The target is Ribonuclease Z from Avrilella dinanensis.

Target sequence: MKVKEKGHTVIITQASEAVTDFLDKLTAEYAQFKDKNLIIDLSGENTSDVQLFDSLSEKHRNNKKSFVLVMNHADIDDLEDDIIIVPTLQEAHDVIEMEEIERDLGF

Starting nanobody, numbered sequentially along the chain: QVQLQESGGGLVQAGGSLRLSCAASGNVSSLSVMGWYRQAPGKEREFVAGIRPDGTKYADSVKGRFTISRDNAKNTVYLQMNSLKPEDTAVYYCAALSREDKKLYWGQGTQVTVSS

Folding the sequences together gives this model.
């Protein structure tokens, strides 16, 4: 699990580990990220992995912070999930910027 | 689904003005925030201005020169660009966030060229 901070946003990248080990570590360290917008950059293309993040995503969004998954997959628009999923890091940053404007946090 | 259509781009001299329009169609009631981004050749796309019902936000580079506004009856967002500089030359993209669709929508872009 690789962590990079950029302003009010933390980018958490799945490296070579399995998605379940990645999620376990993210969950164990979550307290340090709870007040930041989160981009979760997944290395896998398995769309069933998205559902593993539902509980953490709901918790984070209920704290009024952005939670965006990056997954380079052709059919992400076909997924029926409450999590915003985008194909690139650039689009994840764009979504978060627009959500901050929506939340009036973009000073 | 939402479609965004930009218009109003063109060639203008430095110090001049242009007004961009972005008309939204489709499921427009789902849109919470609309805004403008721009991309100059060889550069990353950058935020310019955004609007929601009770507020606006501007990039520092355009603050005081650009004004974003919205006509809710027409579902159209405008970008009034005054005191234009050659550095404002870019393709300008309209963007809209849909909470219902969990998606950021983009227009096709409109070219703005500011000559010195």
């Amino acid at each position: 699990m690789k962590v990079k901070e950029k302003g009010h946003t933390v980018i958490i990248t799945q490296a070579s580990e399995a998605v379940t080990d990645f999620l376990d570590k993210l969950t164990a360290e979550y307290a340090q990220f709870k007040d930041k917008n989160l981009i979760i950059d997944l290395s896998g293309e398995n769309t069933s992995d998205v559902q593993l993040f539902d509980s953490l995503s709901e918790k984070h969004r209920n704290n009024k912070k952005s939670f965006v998954l990056v997954m380079n997959h052709a059919d992400i628009d076909d997924l029926e999930d409450d999590i915003i999923i985008v194909p690139t890091l650039q689009e994840a940053h764009d979504v978060i910027e627009m959500e901050e404007i929506e939340r009036d946090l973009g000073f | 689904q939402v479609q965004l259509q930009e218009s109003g781009g063109g060639l203008v001299q430095a110090g001049g003005s242009l007004r961009l329009s972005c008309a939204a169609s489709g499921n427009v009631s789902s849109l919470s925030v609309m805004g403008w981004y721009r991309q100059a050749p060889g550069k990353e796309r950058e935020f310019v201005a955004g609007i929601r019902p009770d507020g606006t936000k501007y990039a520092d580079s355009v603050k005081g020169r650009f004004t974003i506004s919205r006509d809710n009856a027409k579902n159209t967002v405008y970008l009034q660009m005054n005191s234009l500089k050659p550095e404002d030359t870019a393709v300008y993209y309209c963007a809209a966030l849909s909470r219902e669709d969990k998606k950021l929508y983009w227009g096709q872009g409109t070219q703005v060229t500011v000559s010195s």

All structures and effects on binding described here are computed predictions, not measurements.

## Mutant 1

The binder's Arg52, in CDR2, hydrogen-bonds to the backbone of target Ile101 and Glu102 and rests against Glu102. Is predicted binding lower or higher after p.Arg52Asn?

Lower, so the starting design remains the running best. Asn52 lies against target Leu105 and Phe107 instead, probably too short to reach the same backbone. Elsewhere, binder Lys57 gains a salt bridge and Lys103 loses one.

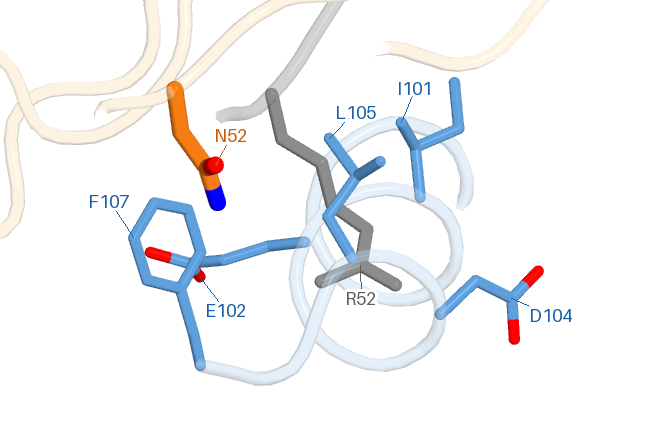
The p.Arg52Asn site, with the old side chain gray, the new one orange, and target Ile101, Glu102, Leu105 and Phe107 blue. These views use one predicted model apiece and draw its polar contacts as dashes; the text goes by what most predictions agree on, which may be fewer bonds.

## Mutant 2

In the binder, Ser32 of CDR1 hydrogen-bonds to target Glu102, Gly50 of CDR2 grazes target Ile101, and Arg99 of CDR3 forms salt bridges with target Glu99 and Glu102. Does p.Ser32Thr/p.Gly50Ser/p.Arg99Tyr favor or disfavor binding?

It strongly disfavors predicted binding, and no reliable pose emerges. Losing the salt bridges may contribute, but the three effects cannot be separated.

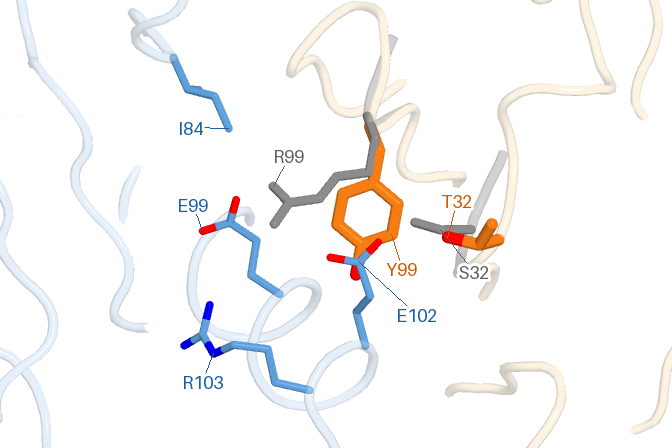
Substitutions p.Arg99Tyr/p.Ser32Thr laid onto the earlier pose, near target Glu99 and Glu102.

## Mutant 3

Binder Leu97, in CDR3, sits against Met98 and Glu99 on a target helix. Will the target be bound less tightly after p.Leu97Thr?

Yes, far less tightly in the prediction, which cannot place the binder with confidence. The shorter, more polar threonine probably covers the methionine poorly.

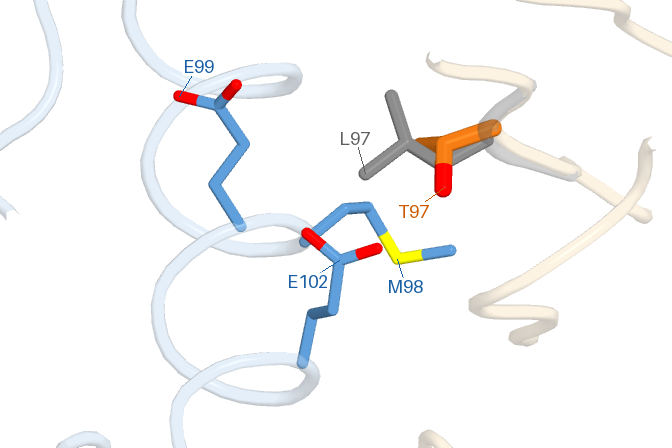
Substitution p.Leu97Thr laid onto the earlier pose, beside target Met98, Glu99 and Glu102.

## Mutant 4

Binder Ser32 bonds to target Glu102, neighboring Val33 touches target Met98 and Ile101, and Lys103 in CDR3 pairs with target Asp77. Is the p.Ser32Tyr/p.Val33Tyr/p.Lys103Arg variant a poorer binder than the running best?

Yes, it is predicted to be much poorer, and its pose is uncertain. Arginine preserves the charge, so crowding by two tyrosines is the likelier explanation, though neither is tested alone.

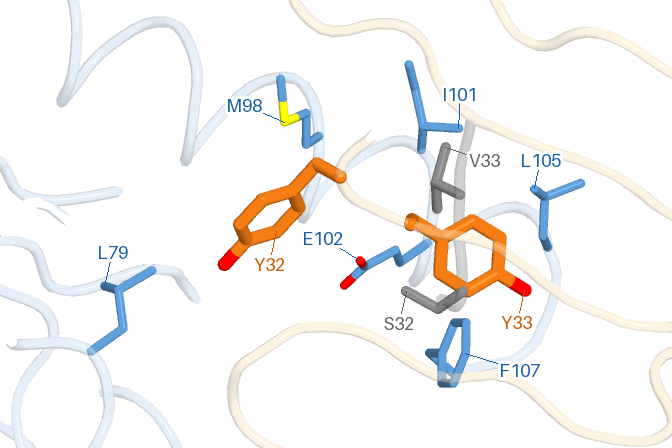
Substitutions p.Val33Tyr/p.Ser32Tyr with target Met98, Ile101, Glu102 and Leu105.

## Mutant 5

Binder Leu31, in CDR1, has no steady target contact, while Arg52 bonds to the target backbone and Arg99 pairs with target Glu99 and Glu102. Would you call p.Leu31Ile/p.Arg52Leu/p.Arg99Gln a stronger or weaker binder?

Much stronger, as modelled, and it becomes the running best. Leu52 nestles against target Ile101, Glu102 and Leu105, and Gln99 hydrogen-bonds to target Arg61, Glu99 and Glu102. Ile31 has no lasting partner.

Leucine plausibly suits that partly nonpolar patch, while neutral glutamine can bond to both acidic and basic neighbors. The gain comes even though binder Val33 loses target Ile101 and binder Lys102 approaches the like charge of target Arg61.

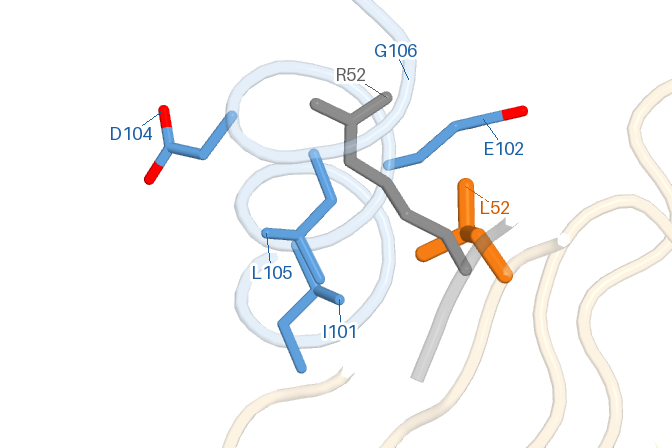
Substitution p.Arg52Leu among target Ile101, Glu102 and Leu105.

## Mutant 6

Binder Leu104, in CDR3, fits against target Asp94, Val95 and Met98. Is predicted binding lower or higher after p.Leu104His?

Far lower, with no dependable pose. A flat, polar ring is probably a poor match for the valine and methionine.

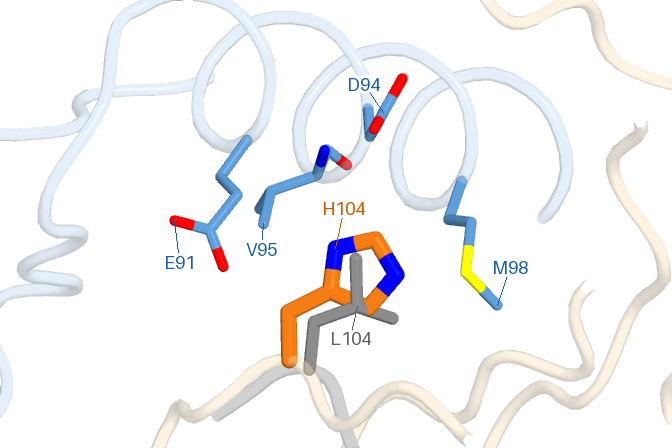
Substitution p.Leu104His with target Asp94, Val95 and Met98.

## Mutant 7

Binder Pro53, in CDR2, makes no consistent contact with the target. Does p.Pro53Gly favor or disfavor binding?

It favors predicted binding and is carried into the running best. Gly53 has no steady partner either, but binder Val33 regains target Ile101, framework Tyr37 hydrogen-bonds to target Glu97, and binder Lys57 pairs with target Asp104. A more flexible loop may let these residues settle.

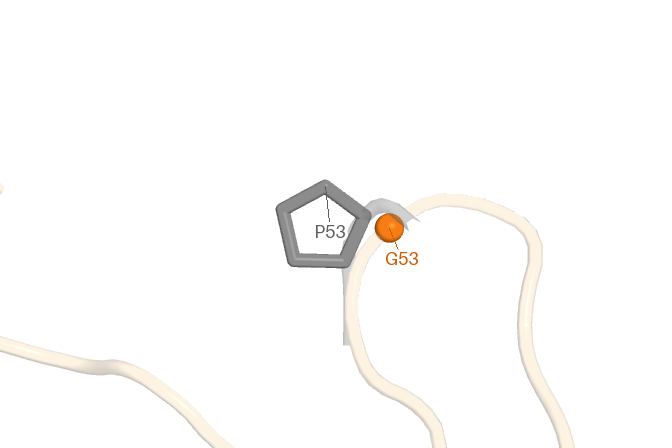
Substitution p.Pro53Gly, with no target residue near enough to draw.

## Mutant 8

Binder Val33 and Leu97 both touch target Met98 and Glu102, and binder Gln99 bonds to target Arg61, Glu99 and Glu102. Will the target be bound less tightly after p.Val33Asp/p.Leu97Phe/p.Gln99Leu?

Yes, far less tightly by prediction, and the pose is unresolved. An added acid near a glutamate, a bulky ring and lost hydrogen bonds could each contribute.

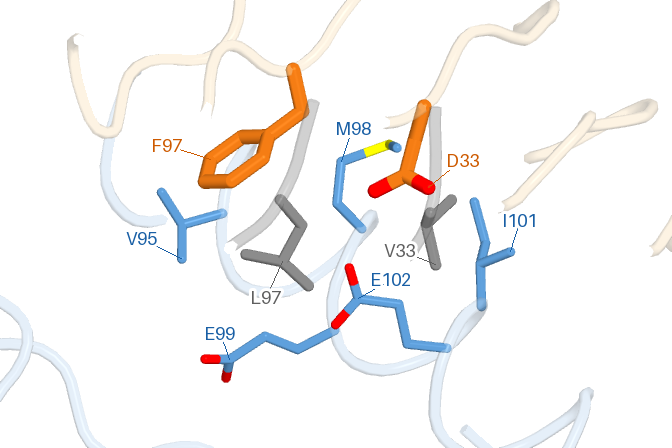
Substitutions p.Val33Asp/p.Leu97Phe with target Met98, Glu99, Ile101 and Glu102.

## Mutant 9

Binder Ile31 has no regular partner on the target. Is the reversion p.Ile31Leu a poorer binder than the running best?

No, it is predicted to be about equivalent, and Ile31 stays. Leucine makes no steady contact either, which suggests that the gain in mutant 5 comes from position 52, position 99 or both.

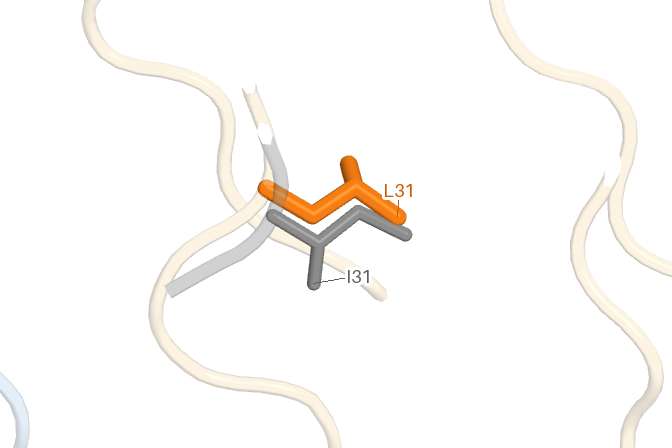
Substitution p.Ile31Leu, with no target residue close enough to show.

## Mutant 10

Binder Ser32 bonds to target Glu102, Thr56 in CDR2 brushes target Leu105, and binder Leu97 covers target Met98, Glu99 and Glu102. Would p.Ser32Arg/p.Thr56Gly/p.Leu97Asn give a stronger or weaker binder?

Weaker, as computed. Arg32 forms a salt bridge with target Glu102 and Gly56 remains marginal, but Asn97 keeps only target Met98, and binder Gln99 loses its bonds to target Arg61 and Glu99. The added charge pairing apparently cannot offset the losses around CDR3.

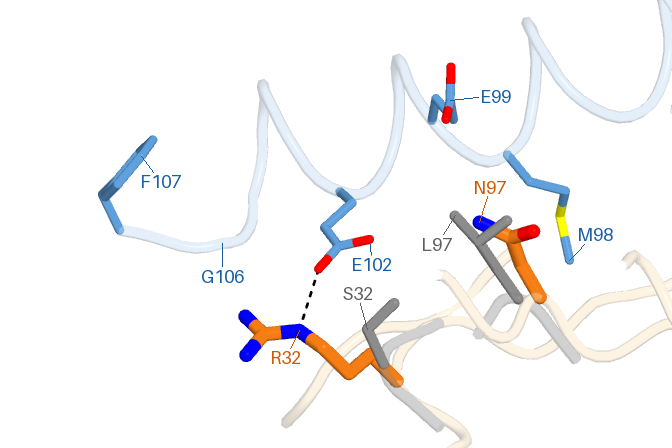
Substitutions p.Leu97Asn/p.Ser32Arg near target Met98, Glu99 and Glu102.

## Mutant 11

Binder Gly35, in CDR1, only just reaches target Met98, which binder Leu97 covers, while Ser32 bonds to target Glu102. Is predicted binding lower or higher after p.Ser32Ala/p.Gly35Asp/p.Leu97Asn?

Much lower, without a trustworthy pose. Alanine cannot keep the serine's hydrogen bond, and the other two substitutions probably press polar groups against the methionine.

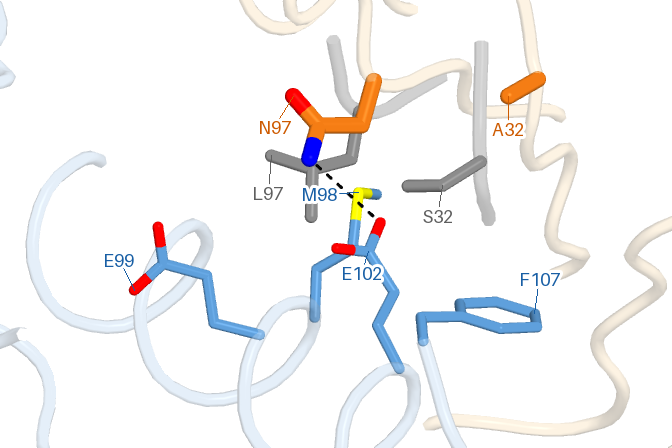
Substitutions p.Leu97Asn/p.Ser32Ala with target Met98, Glu99 and Glu102.

## Mutant 12

Binder Ser32 bonds to target Glu102, Gly55 in CDR2 skims target Leu105, and binder Leu104 meets target Asp94, Val95 and Met98. Does p.Ser32Phe/p.Gly55His/p.Leu104Lys favor or disfavor binding?

It heavily disfavors predicted binding and leaves the placement in doubt. Burying lysine's charge in a largely nonpolar site is one plausible cause, although the two new rings may also interfere.

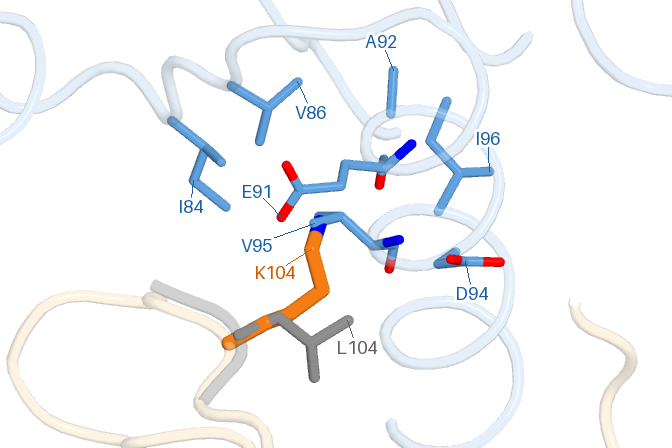
Substitution p.Leu104Lys laid onto the earlier pose, near target Glu91, Asp94 and Val95.

## Mutant 13

Binder Lys57, in CDR2, forms a salt bridge with target Asp104. Will the target be bound less tightly after p.Lys57Ile?

No, about equally tightly in the prediction, and Lys57 is kept. Ile57 leans on target Ile101, so nonpolar contact may make up for the missing bridge.

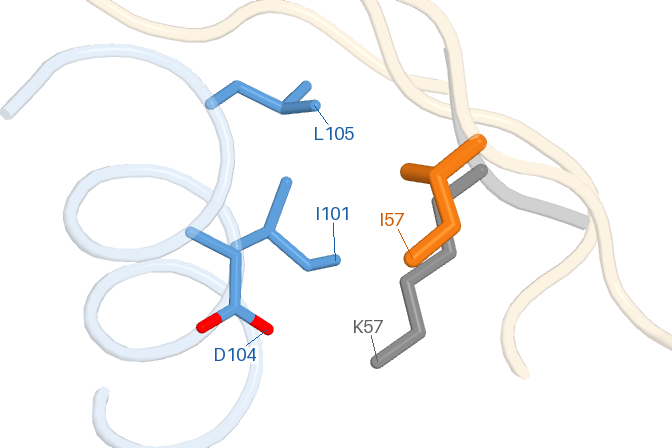
Substitution p.Lys57Ile beside target Ile101, Asp104 and Leu105.

## Mutant 14

Binder Leu52 now rests on target Glu102 and Leu105. Is the p.Leu52Pro variant a poorer binder than the running best?

Yes, it is expected to be poorer. Pro52 touches both residues and adds target Ile101, but binder Ser32, Val33 and Leu97 each lose some packing. Proline's constrained backbone may shift the loop and loosen the surrounding fit.

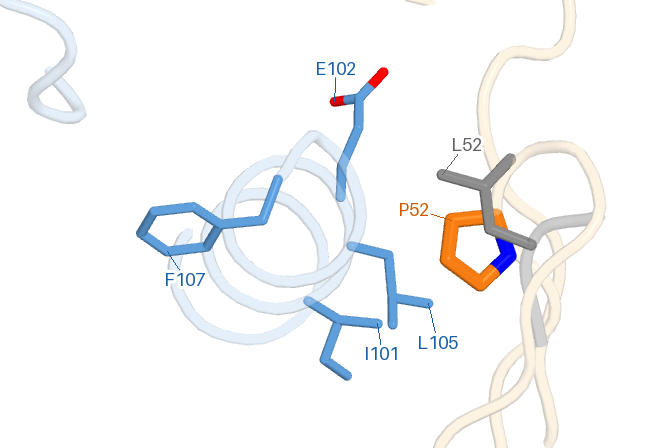
Substitution p.Leu52Pro among target Ile101, Glu102 and Leu105.

## Mutant 15

Binder Gly35 and Gly55 lightly touch target Met98 and Leu105, respectively, and Leu52 lies against target Glu102 and Leu105. Would p.Gly35Asp/p.Leu52Ile/p.Gly55Thr give a stronger or weaker binder?

Far weaker, as modelled. Asp35 presses on target Met98, Ile52 meets target Leu105 and Phe107, and Thr55 also reaches Leu105. Binder Tyr37 loses its bond to target Glu97. A buried aspartate is a reasonable suspect, though its effect is not isolated.

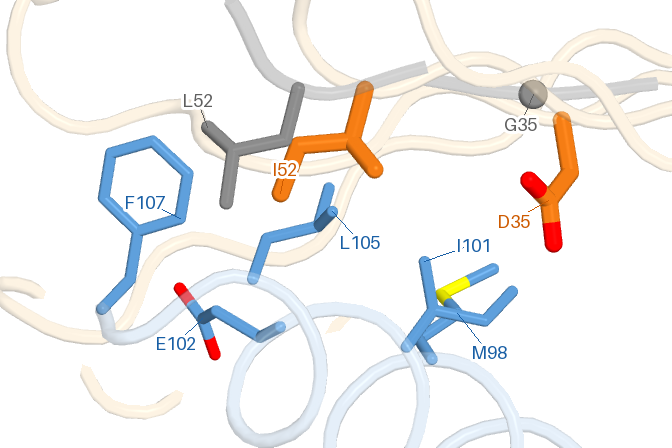
Substitutions p.Leu52Ile/p.Gly35Asp with target Met98, Leu105 and Phe107.

## Mutant 16

Binder Leu104 occupies the patch formed by target Asp94, Val95 and Met98. Is predicted binding lower or higher after p.Leu104Ile?

Lower. Ile104 touches the same residues, and binder Lys102 even gains a salt bridge to target Asp82, but binder Gln99 loses its bonds to target Arg61 and Glu99. Branching closer to the backbone may nudge CDR3 out of position.

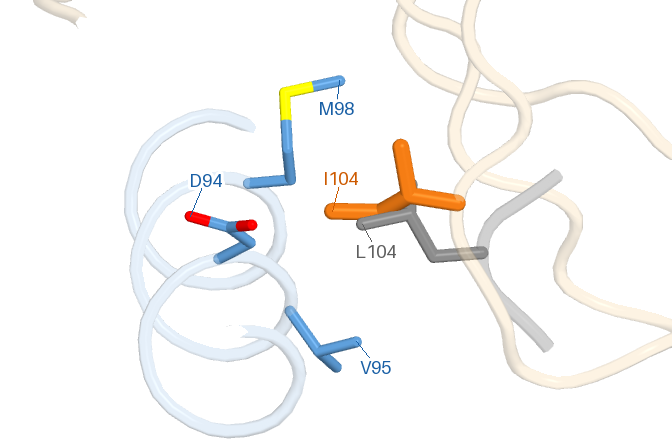
Substitution p.Leu104Ile against target Asp94, Val95 and Met98.

## Mutant 17

Binder Met34, in CDR1, grazes target Met98. Binder Leu97 covers target Met98, Glu99 and Glu102, and Gln99 bonds to both glutamates and target Arg61. Does p.Met34Ile/p.Leu97Gln/p.Gln99Arg favor or disfavor binding?

It strongly disfavors predicted binding. Ile34 has no steady contact, Gln97 retains only target Met98, and Arg99 scarcely reaches target Glu102. Arginine does not recover its original salt bridges, perhaps because they depend on support from the binder's Leu97.

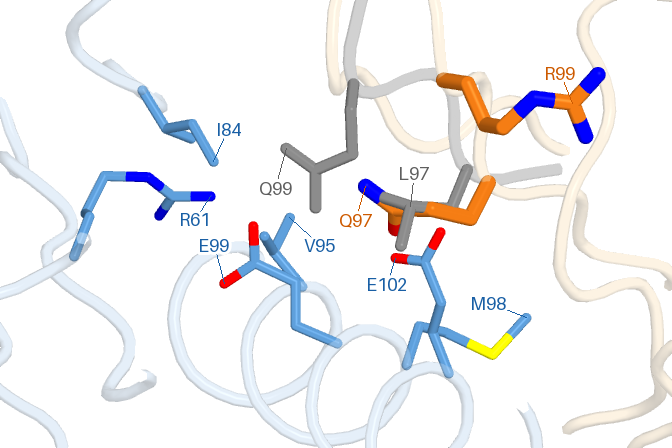
Substitutions p.Leu97Gln/p.Gln99Arg with target Arg61, Met98, Glu99 and Glu102.

## Mutant 18

Binder Leu52 contacts target Glu102 and Leu105. Will the target be bound less tightly after p.Leu52Trp?

No, about as tightly by prediction, so Leu52 stays. Trp52 keeps both contacts and extends to target Gly106. The site seems open enough to accept a large ring without rewarding it.

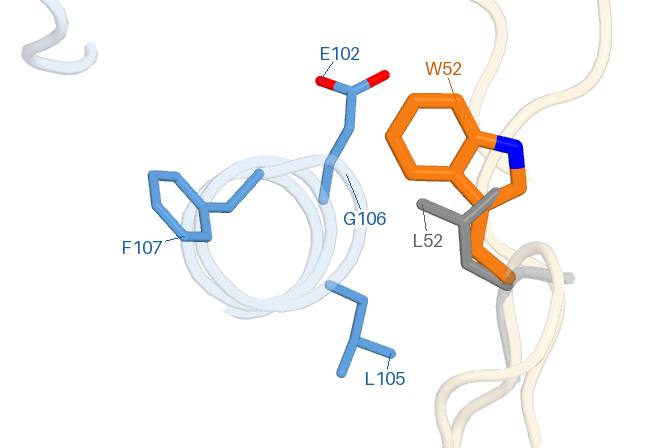
Substitution p.Leu52Trp beside target Glu102, Leu105 and Gly106.

## Mutant 19

Binder Gly35 brushes target Met98, Leu52 sits on target Glu102 and Leu105, and binder Gly55 skims that same leucine. Is the p.Gly35Ser/p.Leu52Phe/p.Gly55Asp variant a poorer binder than the running best?

Yes, it is predicted to be poorer. Phe52 keeps leucine's partners, Ser35 meets target Met98 and Asp55 meets target Leu105, but binder Tyr37 loses target Glu97 and Met98. Since tryptophan is tolerated at position 52, replacing one or both glycines is the likelier cause.

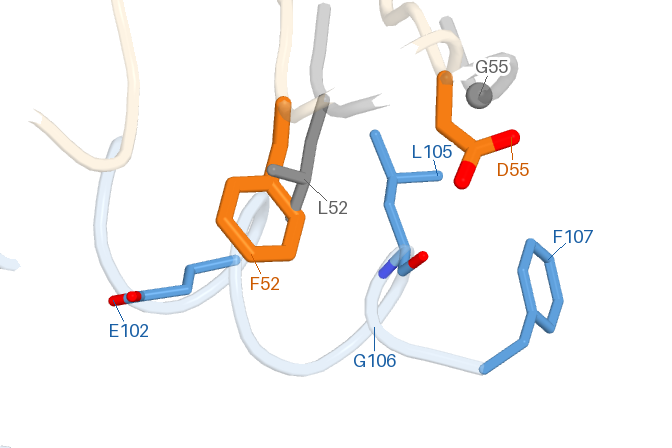
Substitutions p.Leu52Phe/p.Gly55Asp near target Glu102, Leu105 and Phe107.

## What the target asks of a binder

The best design overall is mutant 7, which carries p.Leu31Ile/p.Arg52Leu/p.Pro53Gly/p.Arg99Gln. Its interface is confidently modelled, and it is predicted to bind far better than the starting nanobody.

Final sequence: QVQLQESGGGLVQAGGSLRLSCAASGNVSSISVMGWYRQAPGKEREFVAGILGDGTKYADSVKGRFTISRDNAKNTVYLQMNSLKPEDTAVYYCAALSQEDKKLYWGQGTQVTVSS

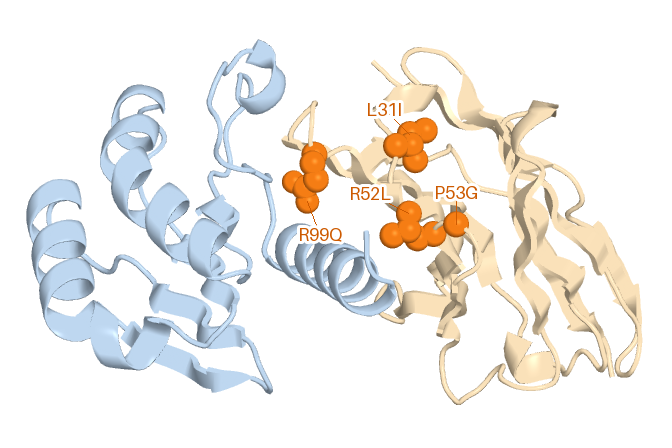
The final complex, with the target pale blue, the binder pale orange and the side chains that differ from the start as orange spheres.

The predictions favor close nonpolar cover along the target's helical stretch from Asp94 to Leu105, centered on Met98. Binder Leu97 and Leu104 have the clearest support, and even isoleucine falls short at 104. Binder Val33 and the framework's Tyr37, Phe47 and Trp106 complete that surface.

Around it, the favored design offers polar partners: Ser32 for target Glu102, Gln99 for target Arg61, Glu99 and Glu102, and Tyr37 for target Glu97. Binder Arg45, Lys57 and Lys103 pair with target Asp94, Asp104 and Asp77, respectively, although isoleucine serves about as well at 57. In CDR2, the predictions favor leucine or tryptophan at 52, followed by glycine at 53.

They disfavor polar replacements for binder Leu97 or Leu104, and asparagine or proline at 52. Bulky residues at binder positions 32 and 33, an acid at 33, and side chains in place of Gly35 or Gly55 also look best avoided, though that evidence comes only from combined substitutions.